# A nanobody against an anti-sigma-factor antagonist

The target was an anti-sigma-factor antagonist, or possibly one domain of it. Its binding site lay across several β-strands and the neighbouring helices and loops, presenting arginines, tyrosines and a few acidic side chains.

Target sequence: MGVDYRANYGIGFKVNLNSDDCDFHLGEHLEDVLYDTHYRYFRVGCGNYTGEDDDYFVILGSVGDLSNLKELGEELKSFLLEKQLISEDQEADLVGGLYIY

Starting nanobody: QVKLQQSGGGLVQPGGSLRLSCAASESVGGFYEEGWYRQAPGNQRELVATITSGGNTNYADSVKGRFTISRDNAKNTVYLQMNNLEPGDTAVYYCNLEARDEEGYSRTYWGQGTQVTVSS

This is the structural model for those sequences.
Amino acid sequence: MGVDYRANYGIGFKVNLNSDDCDFHLGEHLEDVLYDTHYRYFRVGCGNYTGEDDDYFVILGSVGDLSNLKELGEELKSFLLEKQLISEDQEADLVGGLYIY
Amino acid sequence: QVKLQQSGGGLVQPGGSLRLSCAASESVGGFYEEGWYRQAPGNQRELVATITSGGNTNYADSVKGRFTISRDNAKNTVYLQMNNLEPGDTAVYYCNLEARDEEGYSRTYWGQGTQVTVSS
């Protein structure tokens, strides 16, 4: 009987939300915010075992044309800033990790 | 679209027991975790118990030893057995399912809520 895990990676951002101001489940919030978009999110960490909060990341979904990847990243940044999910000093990057559960 | 249907709440005297159920409308190809949260009037929603797809459980300190989370995979249903109930357990209980979509990214589902009232 082992520990389960999943890996996710993509071009996007780590969610940067002050948890002290949050009275909702972050996954629930992201479901609402991302509903009518092509963006995706995932969870990273082993908080089920450590008690620490896991990280959430929002990324570009499937990208069919890499020639405009920088423009798509800037569009995602603008969107996430408007939704107050990231800080202005963040830049799109390859992000990801393991979710241990 | 997966829907979570809750049942099993109600009014019970202190020291009594209830079993909450949360059934998914269809099998989820890959889930990470299911759980129960509760919210009393005027309070923040708080975690009660979780169970991972591998069967690992976690409980809030306030319910340890009294509540048990379990899952029936064949029925796509998670349960919360609540024993030795106290007035402080009075709240609306919500079930939660964290899973992945067909592309492997996260999805989160919530049930409609079930009232539990512990009163003499």
């Amino acid at each position: 009987m082992g520990v389960d895990y999943r890996a996710n990676y993509g071009i996007g951002f780590k969610v940067n939300l002050n948890s002290d101001d949050c009275d909702f489940h972050l996954g629930e919030h992201l479901e609402d915010v991302l509903y009518d978009t092509h963006y995706r999110y995932f969870r990273v960490g082993c908080g089920n075992y450590t008690g620490e909060d896991d990280d959430y990341f929002v990324i570009l979904g499937s990208v069919g044309d890499l020639s405009n990847l920088k423009e798509l990243g800037e569009e995602l940044k603008s969107f996430l800033l408007e939704k107050q999910l990231i800080s202005e000093d963040q830049e799109a990057d390859l992000v990801g990790g393991l979710y241990i559960y | 679209q997966v829907k979570l249907q809750q049942s099993g709440g109600g009014l019970v005297q202190p020291g009594g027991s209830l079993r909450l159920s949360c059934a998914a409308s269809e099998s989820v190809g890959g889930f990470y975790e299911e759980g129960w949260y509760r919210q009393a009037p005027g309070n923040q929603r708080e975690l009660v118990a979780t169970i991972t797809s591998g069967g690992n459980t976690n409980y809030a300190d306030s319910v340890k030893g009294r509540f048990t989370i379990s899952r029936d995979n064949a029925k796509n249903t998670v349960y919360l057995q609540m024993n030795n109930l106290e007035p402080g357990d009075t709240a609306v209980y919500y079930c939660n399912l964290e899973a992945r979509d067909e592309e492997g990214y996260s999805r989160t589902y919530w049930g409609q809520g079930t009232q539990v009232t512990v009163s003499s």

Residues are numbered sequentially along each chain, without an antibody numbering scheme. Every structure and outcome here was computed, and none was measured in a laboratory. Each mutant was made from, and compared with, the best design at that point, called the incumbent.

## CDR3 along the target's Y41 and E31

The first mutant carried S106→N, and its predicted affinity fell sharply. The binder's S106 had packed against target Y41 and shared a backbone-to-backbone hydrogen bond with it, whereas the mutant had no reliable pose. Such pairing holds two chains close together, and the larger asparagine may have been hard to accommodate.

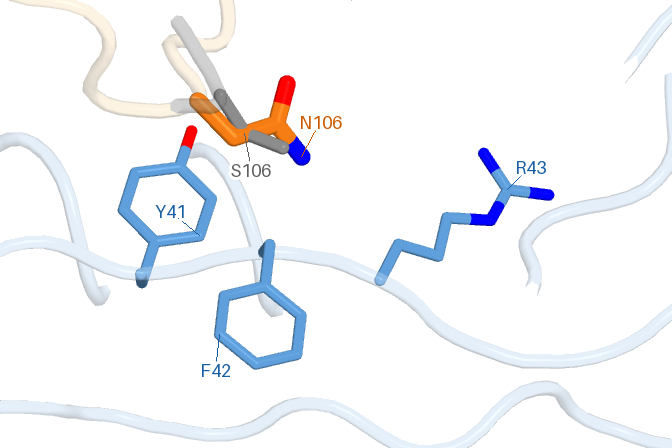
S106→N overlaid on the incumbent's pose near target Y41, F42 and R43, with the old side chain gray, the new one orange and target residues blue. Dashes in these pictures mark polar contacts in a single prediction; the text counts only contacts that most of the models share.

According to the model, T108→D decreased binding. The threonine had rested on target G27 and E31, hydrogen bonding through its backbone to E31 and Y41 and through its side chain to Y41. No dependable pose emerged with aspartate, which probably brought an unwelcome negative charge up to the target's glutamate.

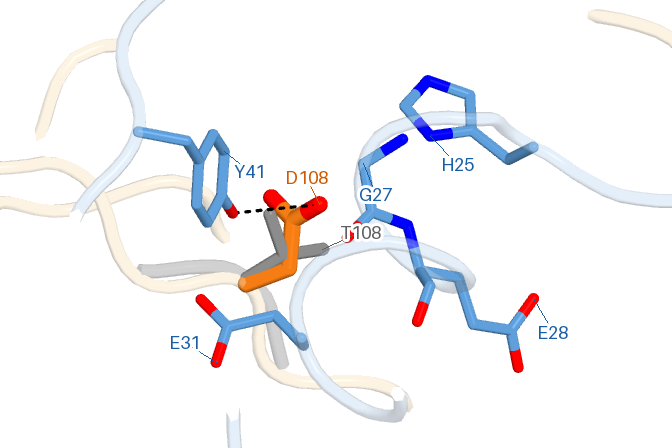
T108→D among target G27, E28, E31 and Y41.

R107→P in the binder weakened predicted binding. The arginine had formed a salt bridge with target E31, and the mutant could not be placed with confidence. Proline offered no charge and may also have distorted the backbone between two residues that bonded to the target.

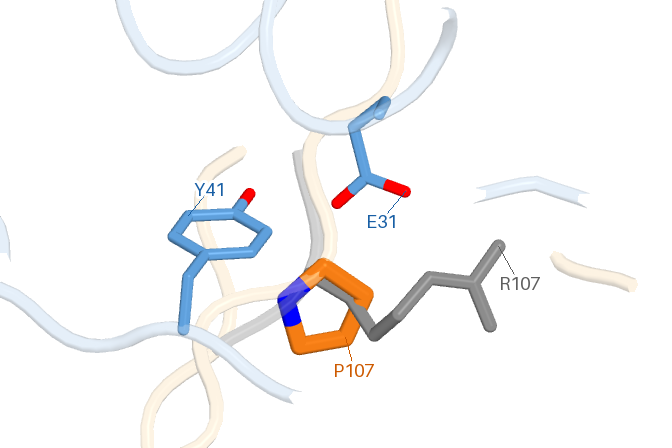
R107→P overlaid on the incumbent's pose beside target E31 and Y41.

## CDR3 and CDR1 over the target's arginines and tyrosines

Against the incumbent, the R100→W mutant won on predicted affinity. The binder's arginine had pressed against target R6, putting two positive charges together. Tryptophan kept that packing and added target Y101, so the gain plausibly came from replacing repulsion with an aromatic ring suited to both neighbours.

Elsewhere, the binder's T50 gained a hydrogen bond to target N48, and its N58 packed on the same residue. Binder E33 lost its salt bridge to target R43, and binder N56 left target Y49. This mutant became the incumbent.

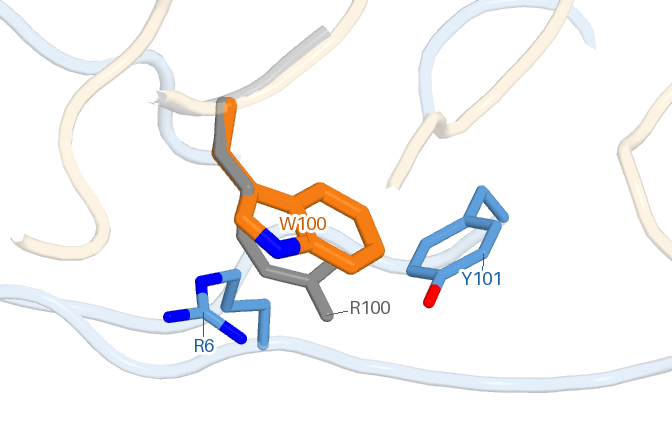
R100→W next to target R6 and Y101.

Next came Y105→I, for which computed affinity worsened greatly. The tyrosine had lain against target R40 and I59, and with isoleucine the binder found no convincing pose. A short, branched side chain probably could not cover the surface that a flat ring had.

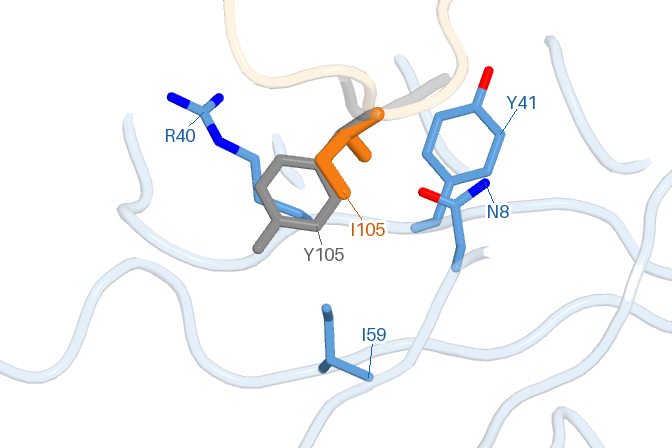
Y105→I with target N8, R40, Y41 and I59.

The model indicated that F31→L + Y32→W greatly reduced binding. In CDR1, F31 had only grazed target Y101, while Y32 had packed against target R6, Y99 and Y101. The mutant's placement was uncertain. Tryptophan may have crowded that cluster, but the effects of the two substitutions could not be separated.

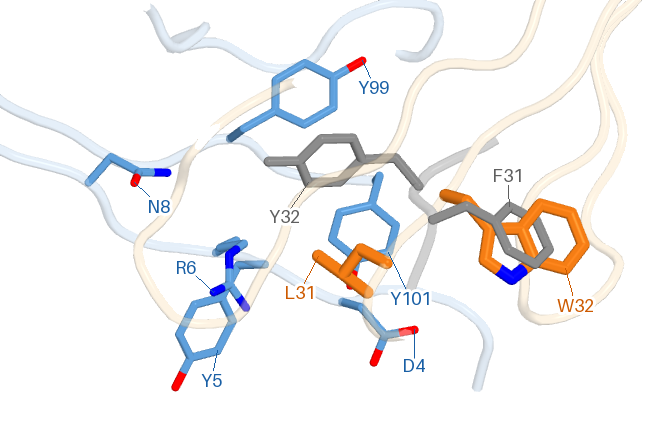
F31→L + Y32→W overlaid on the incumbent's pose near target R6, Y99 and Y101.

Y105→E left the binder's predicted binding far weaker. The ring's packing on target R40 and I59 gave way to no trustworthy pose. Although glutamate could in principle pair with the arginine, it was a poor partner for isoleucine, which suggested that covering this patch mattered more than matching its charge.

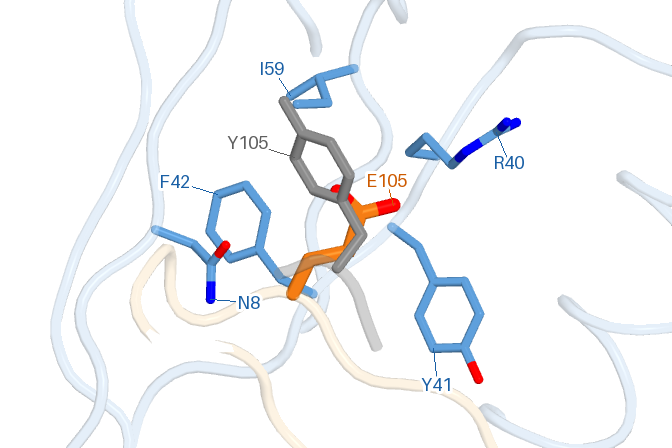
Y105→E overlaid on the incumbent's pose near target R40, F42 and I59.

The T50→P + D101→G mutant lost heavily to the incumbent on predicted affinity. The binder's T50, in CDR2, had hydrogen bonded to target N48, while its D101 had made only marginal contact with target R40. No reliable pose remained. Proline could have strained CDR2 and glycine could have loosened CDR3, and either might have been responsible.

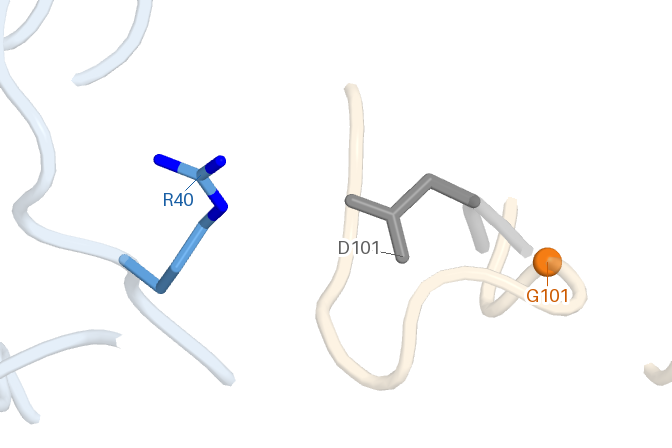
D101→G, one substitution of the pair, overlaid on the incumbent's pose beside target R40.

With F31→N, modelled affinity dropped steeply. The phenylalanine had merely brushed target Y101, yet the mutant had no dependable pose, so the contacts did not explain the result. One possibility was that a nonpolar side chain here helped to hold CDR1 in shape.

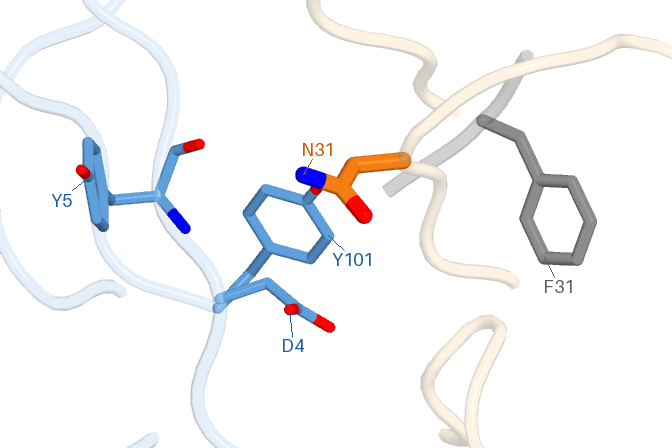
F31→N overlaid on the incumbent's pose near target D4, Y5 and Y101.

According to the model, Y105→L cut binding severely. The tyrosine's contacts with target R40 and I59 were again replaced by an uncertain pose. With leucine faring like isoleucine, hydrophobicity alone seemed insufficient, and the patch appeared to call for a broad aromatic face.

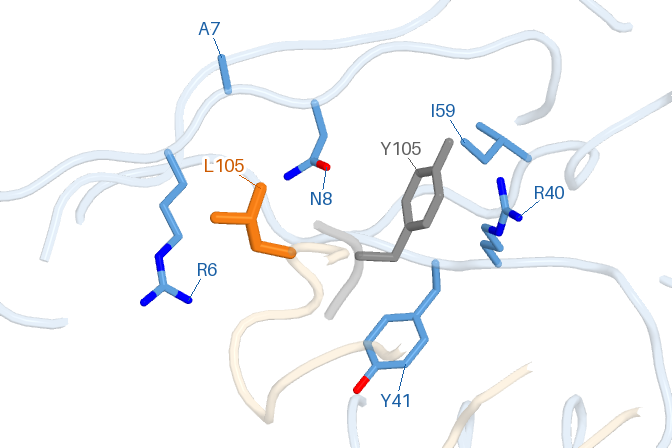
Y105→L with target N8, R40, Y41 and I59.

G104→D + S106→K in CDR3 greatly weakened predicted binding. The glycine had lightly touched target R6 and N8, and the serine had paired with the backbone of target Y41. The mutant could not be docked convincingly. Both substitutions added bulk and charge where the loop ran close to the target, a plausible cause that could not be pinned on either one.

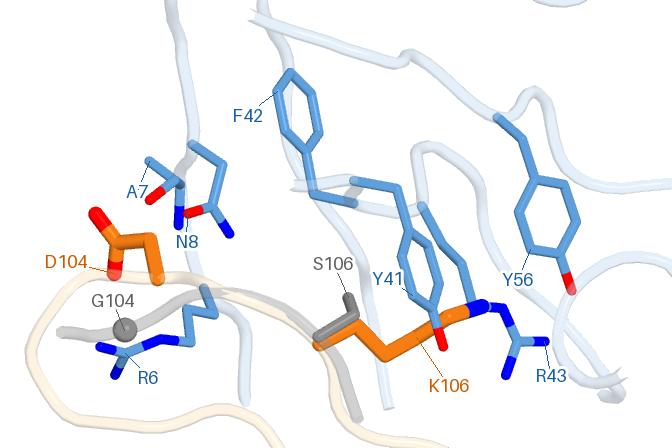
G104→D + S106→K overlaid on the incumbent's pose near target R6, N8, Y41 and R43.

Against the incumbent, F31→V + E33→D lost by a wide margin on computed affinity. The binder's F31 had scarcely met target Y101, and its E33 had hydrogen bonded to target N48. No credible pose resulted. Aspartate kept the charge but may have lacked the reach, although this mutant could not exclude an effect of the valine.

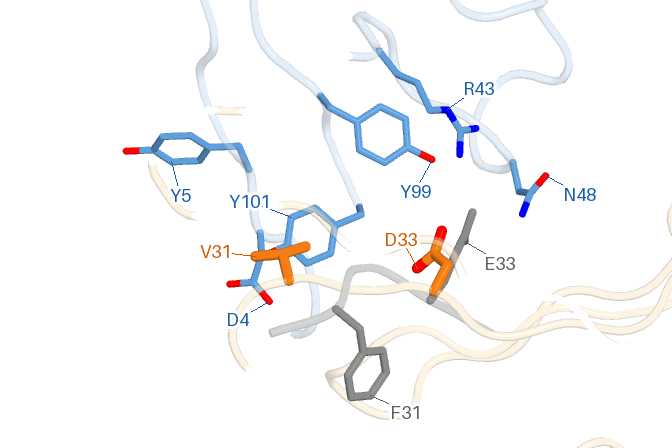
F31→V + E33→D overlaid on the incumbent's pose near target R43, N48, Y99 and Y101.

For F31→P + Y32→L, predicted affinity worsened. The pose shifted, and proline made no consistent contact with the target. Leucine packed on target R43 and Y99, giving up the tyrosine's contacts with target R6 and Y101.

The binder's E33 gained a salt bridge to target R43, along with packing and a hydrogen bond to target H25. However, binder T50 and N58 lost target N48, and binder T108 lost target G27. The new contacts apparently did not make up for the old ones, though either substitution could have driven the shift.

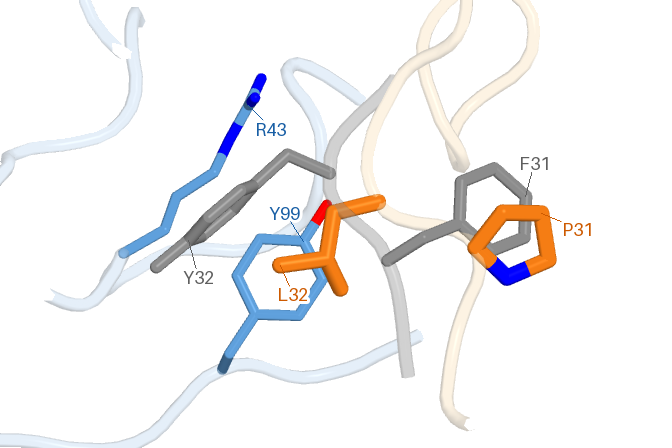
F31→P + Y32→L with target R43 and Y99, the old binder overlaid on the new pose.

## CDR2 and CDR3 around the target's N48, Y101 and R40

The model predicted that T50→L increased binding. The threonine's hydrogen bond to target N48 was replaced by leucine packing against the same residue. Binder E33 regained its salt bridge to target R43, while binder N58 stopped packing on target N48. A snugger fit and the restored charge pair may have outweighed the lost bond. The new incumbent carried R100→W + T50→L.

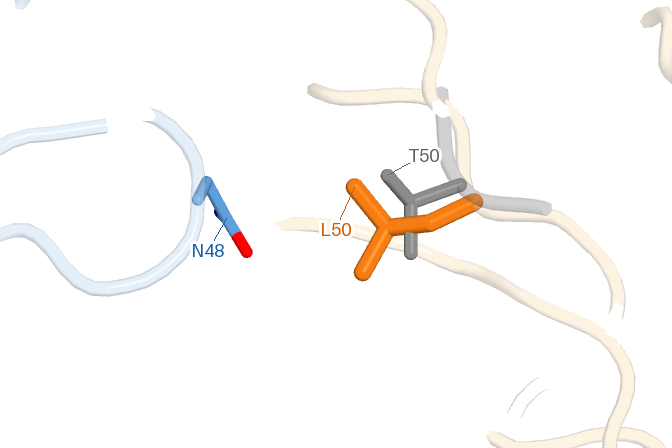
T50→L beside target N48.

W100→E made the binder's predicted binding much weaker. Glutamate did form a salt bridge with target R6, but the tryptophan's packing on R6 and Y101 was gone. Binder Q44 and R107 also lost their packing on target D23 and E31, respectively. Since tryptophan had outperformed both a positive and a negative residue, aromatic packing seemed more valuable here than charge.

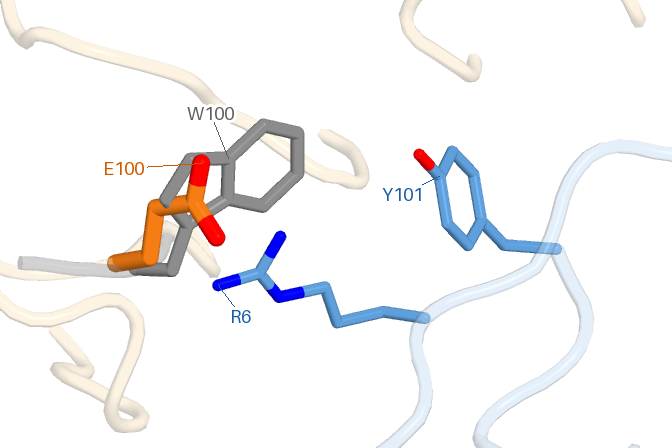
W100→E next to target R6 and Y101.

The F31→V + Y105→W mutant beat the incumbent on predicted affinity. Valine, like phenylalanine, only skimmed target Y101. In the incumbent, Y105 had packed on target N8, R40, F42 and I59, whereas tryptophan covered R40, I59 and G61. Binder Y32 gained a hydrogen bond to target R6, and binder N56 reached target M1. Meanwhile, binder D101 and E103 lost salt bridges to target R40, and binder G104 lost a backbone hydrogen bond to target N8.

The result fitted a preference for an aromatic residue at 105, but neither substitution was tested alone. It also pointed to E33→D as the likelier liability in the earlier pair containing valine, albeit in a different background. Both substitutions were carried forward.

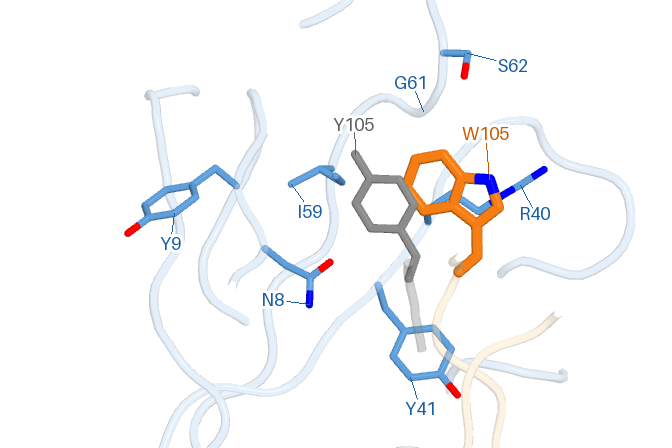
Y105→W, one substitution of the pair, with target N8, R40, I59 and G61.

With L50→P + S53→R, computed affinity fell a long way. The leucine had packed on target N48 and the serine on target Y101, and the mutant had no reliable pose. Proline at 50 had now appeared in two such mutants, each time with another substitution. It may have disrupted CDR2, or arginine may have been too large for the serine's place.

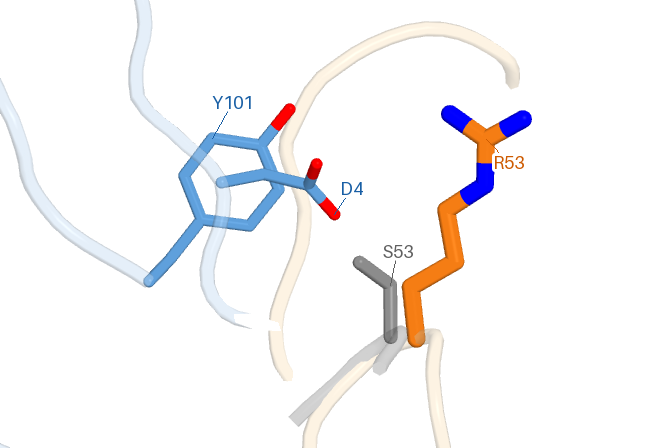
S53→R, one substitution of the pair, overlaid on the incumbent's pose near target D4 and Y101.

## The interface as a whole

The best design carried F31→V + T50→L + R100→W + Y105→W. It was predicted to bind far better than the starting nanobody, and its interface was modelled with confidence.

Final sequence: QVKLQQSGGGLVQPGGSLRLSCAASESVGGVYEEGWYRQAPGNQRELVALITSGGNTNYADSVKGRFTISRDNAKNTVYLQMNNLEPGDTAVYYCNLEAWDEEGWSRTYWGQGTQVTVSS

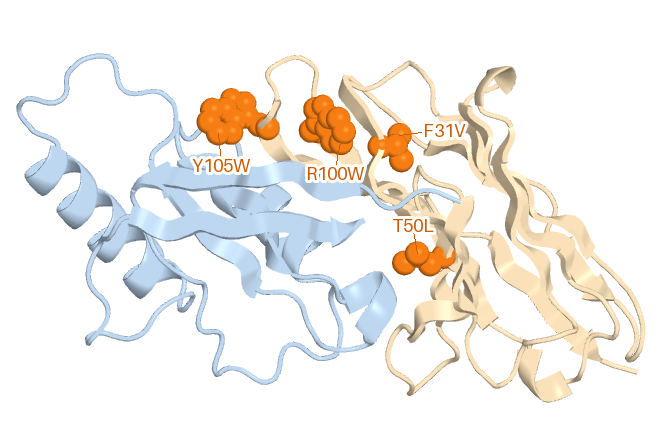
The final complex, with the target pale blue, the binder pale orange and side chains that differ from the start shown as orange spheres.

The predictions favored aromatic side chains over the target's arginines and their neighbours. The binder's Y32 lay against target R6, Y99 and Y101, its W100 against R6 and Y101, and its W105 against R40, I59 and G61. At binder position 50, leucine was preferred to threonine beside target N48.

Along CDR3, they favored keeping a small S106 against target Y41, R107 paired with target E31, and T108 bonded to both. Binder E33 and E98 formed salt bridges with target R43, and framework R45 formed one with target E28, although none of these three was tested alone. The same caveat applied to the small residues at binder positions 53 and 104.

The predictions argued against either charge tried at binder position 100, aliphatic or acidic residues at 105, asparagine at 31 or 106, and aspartate at 108. Every mutant that introduced proline also fared worse, though only the one at 107 isolated its effect. Above all, the predictions favored keeping a well-packed ring over trading it for a possible salt bridge.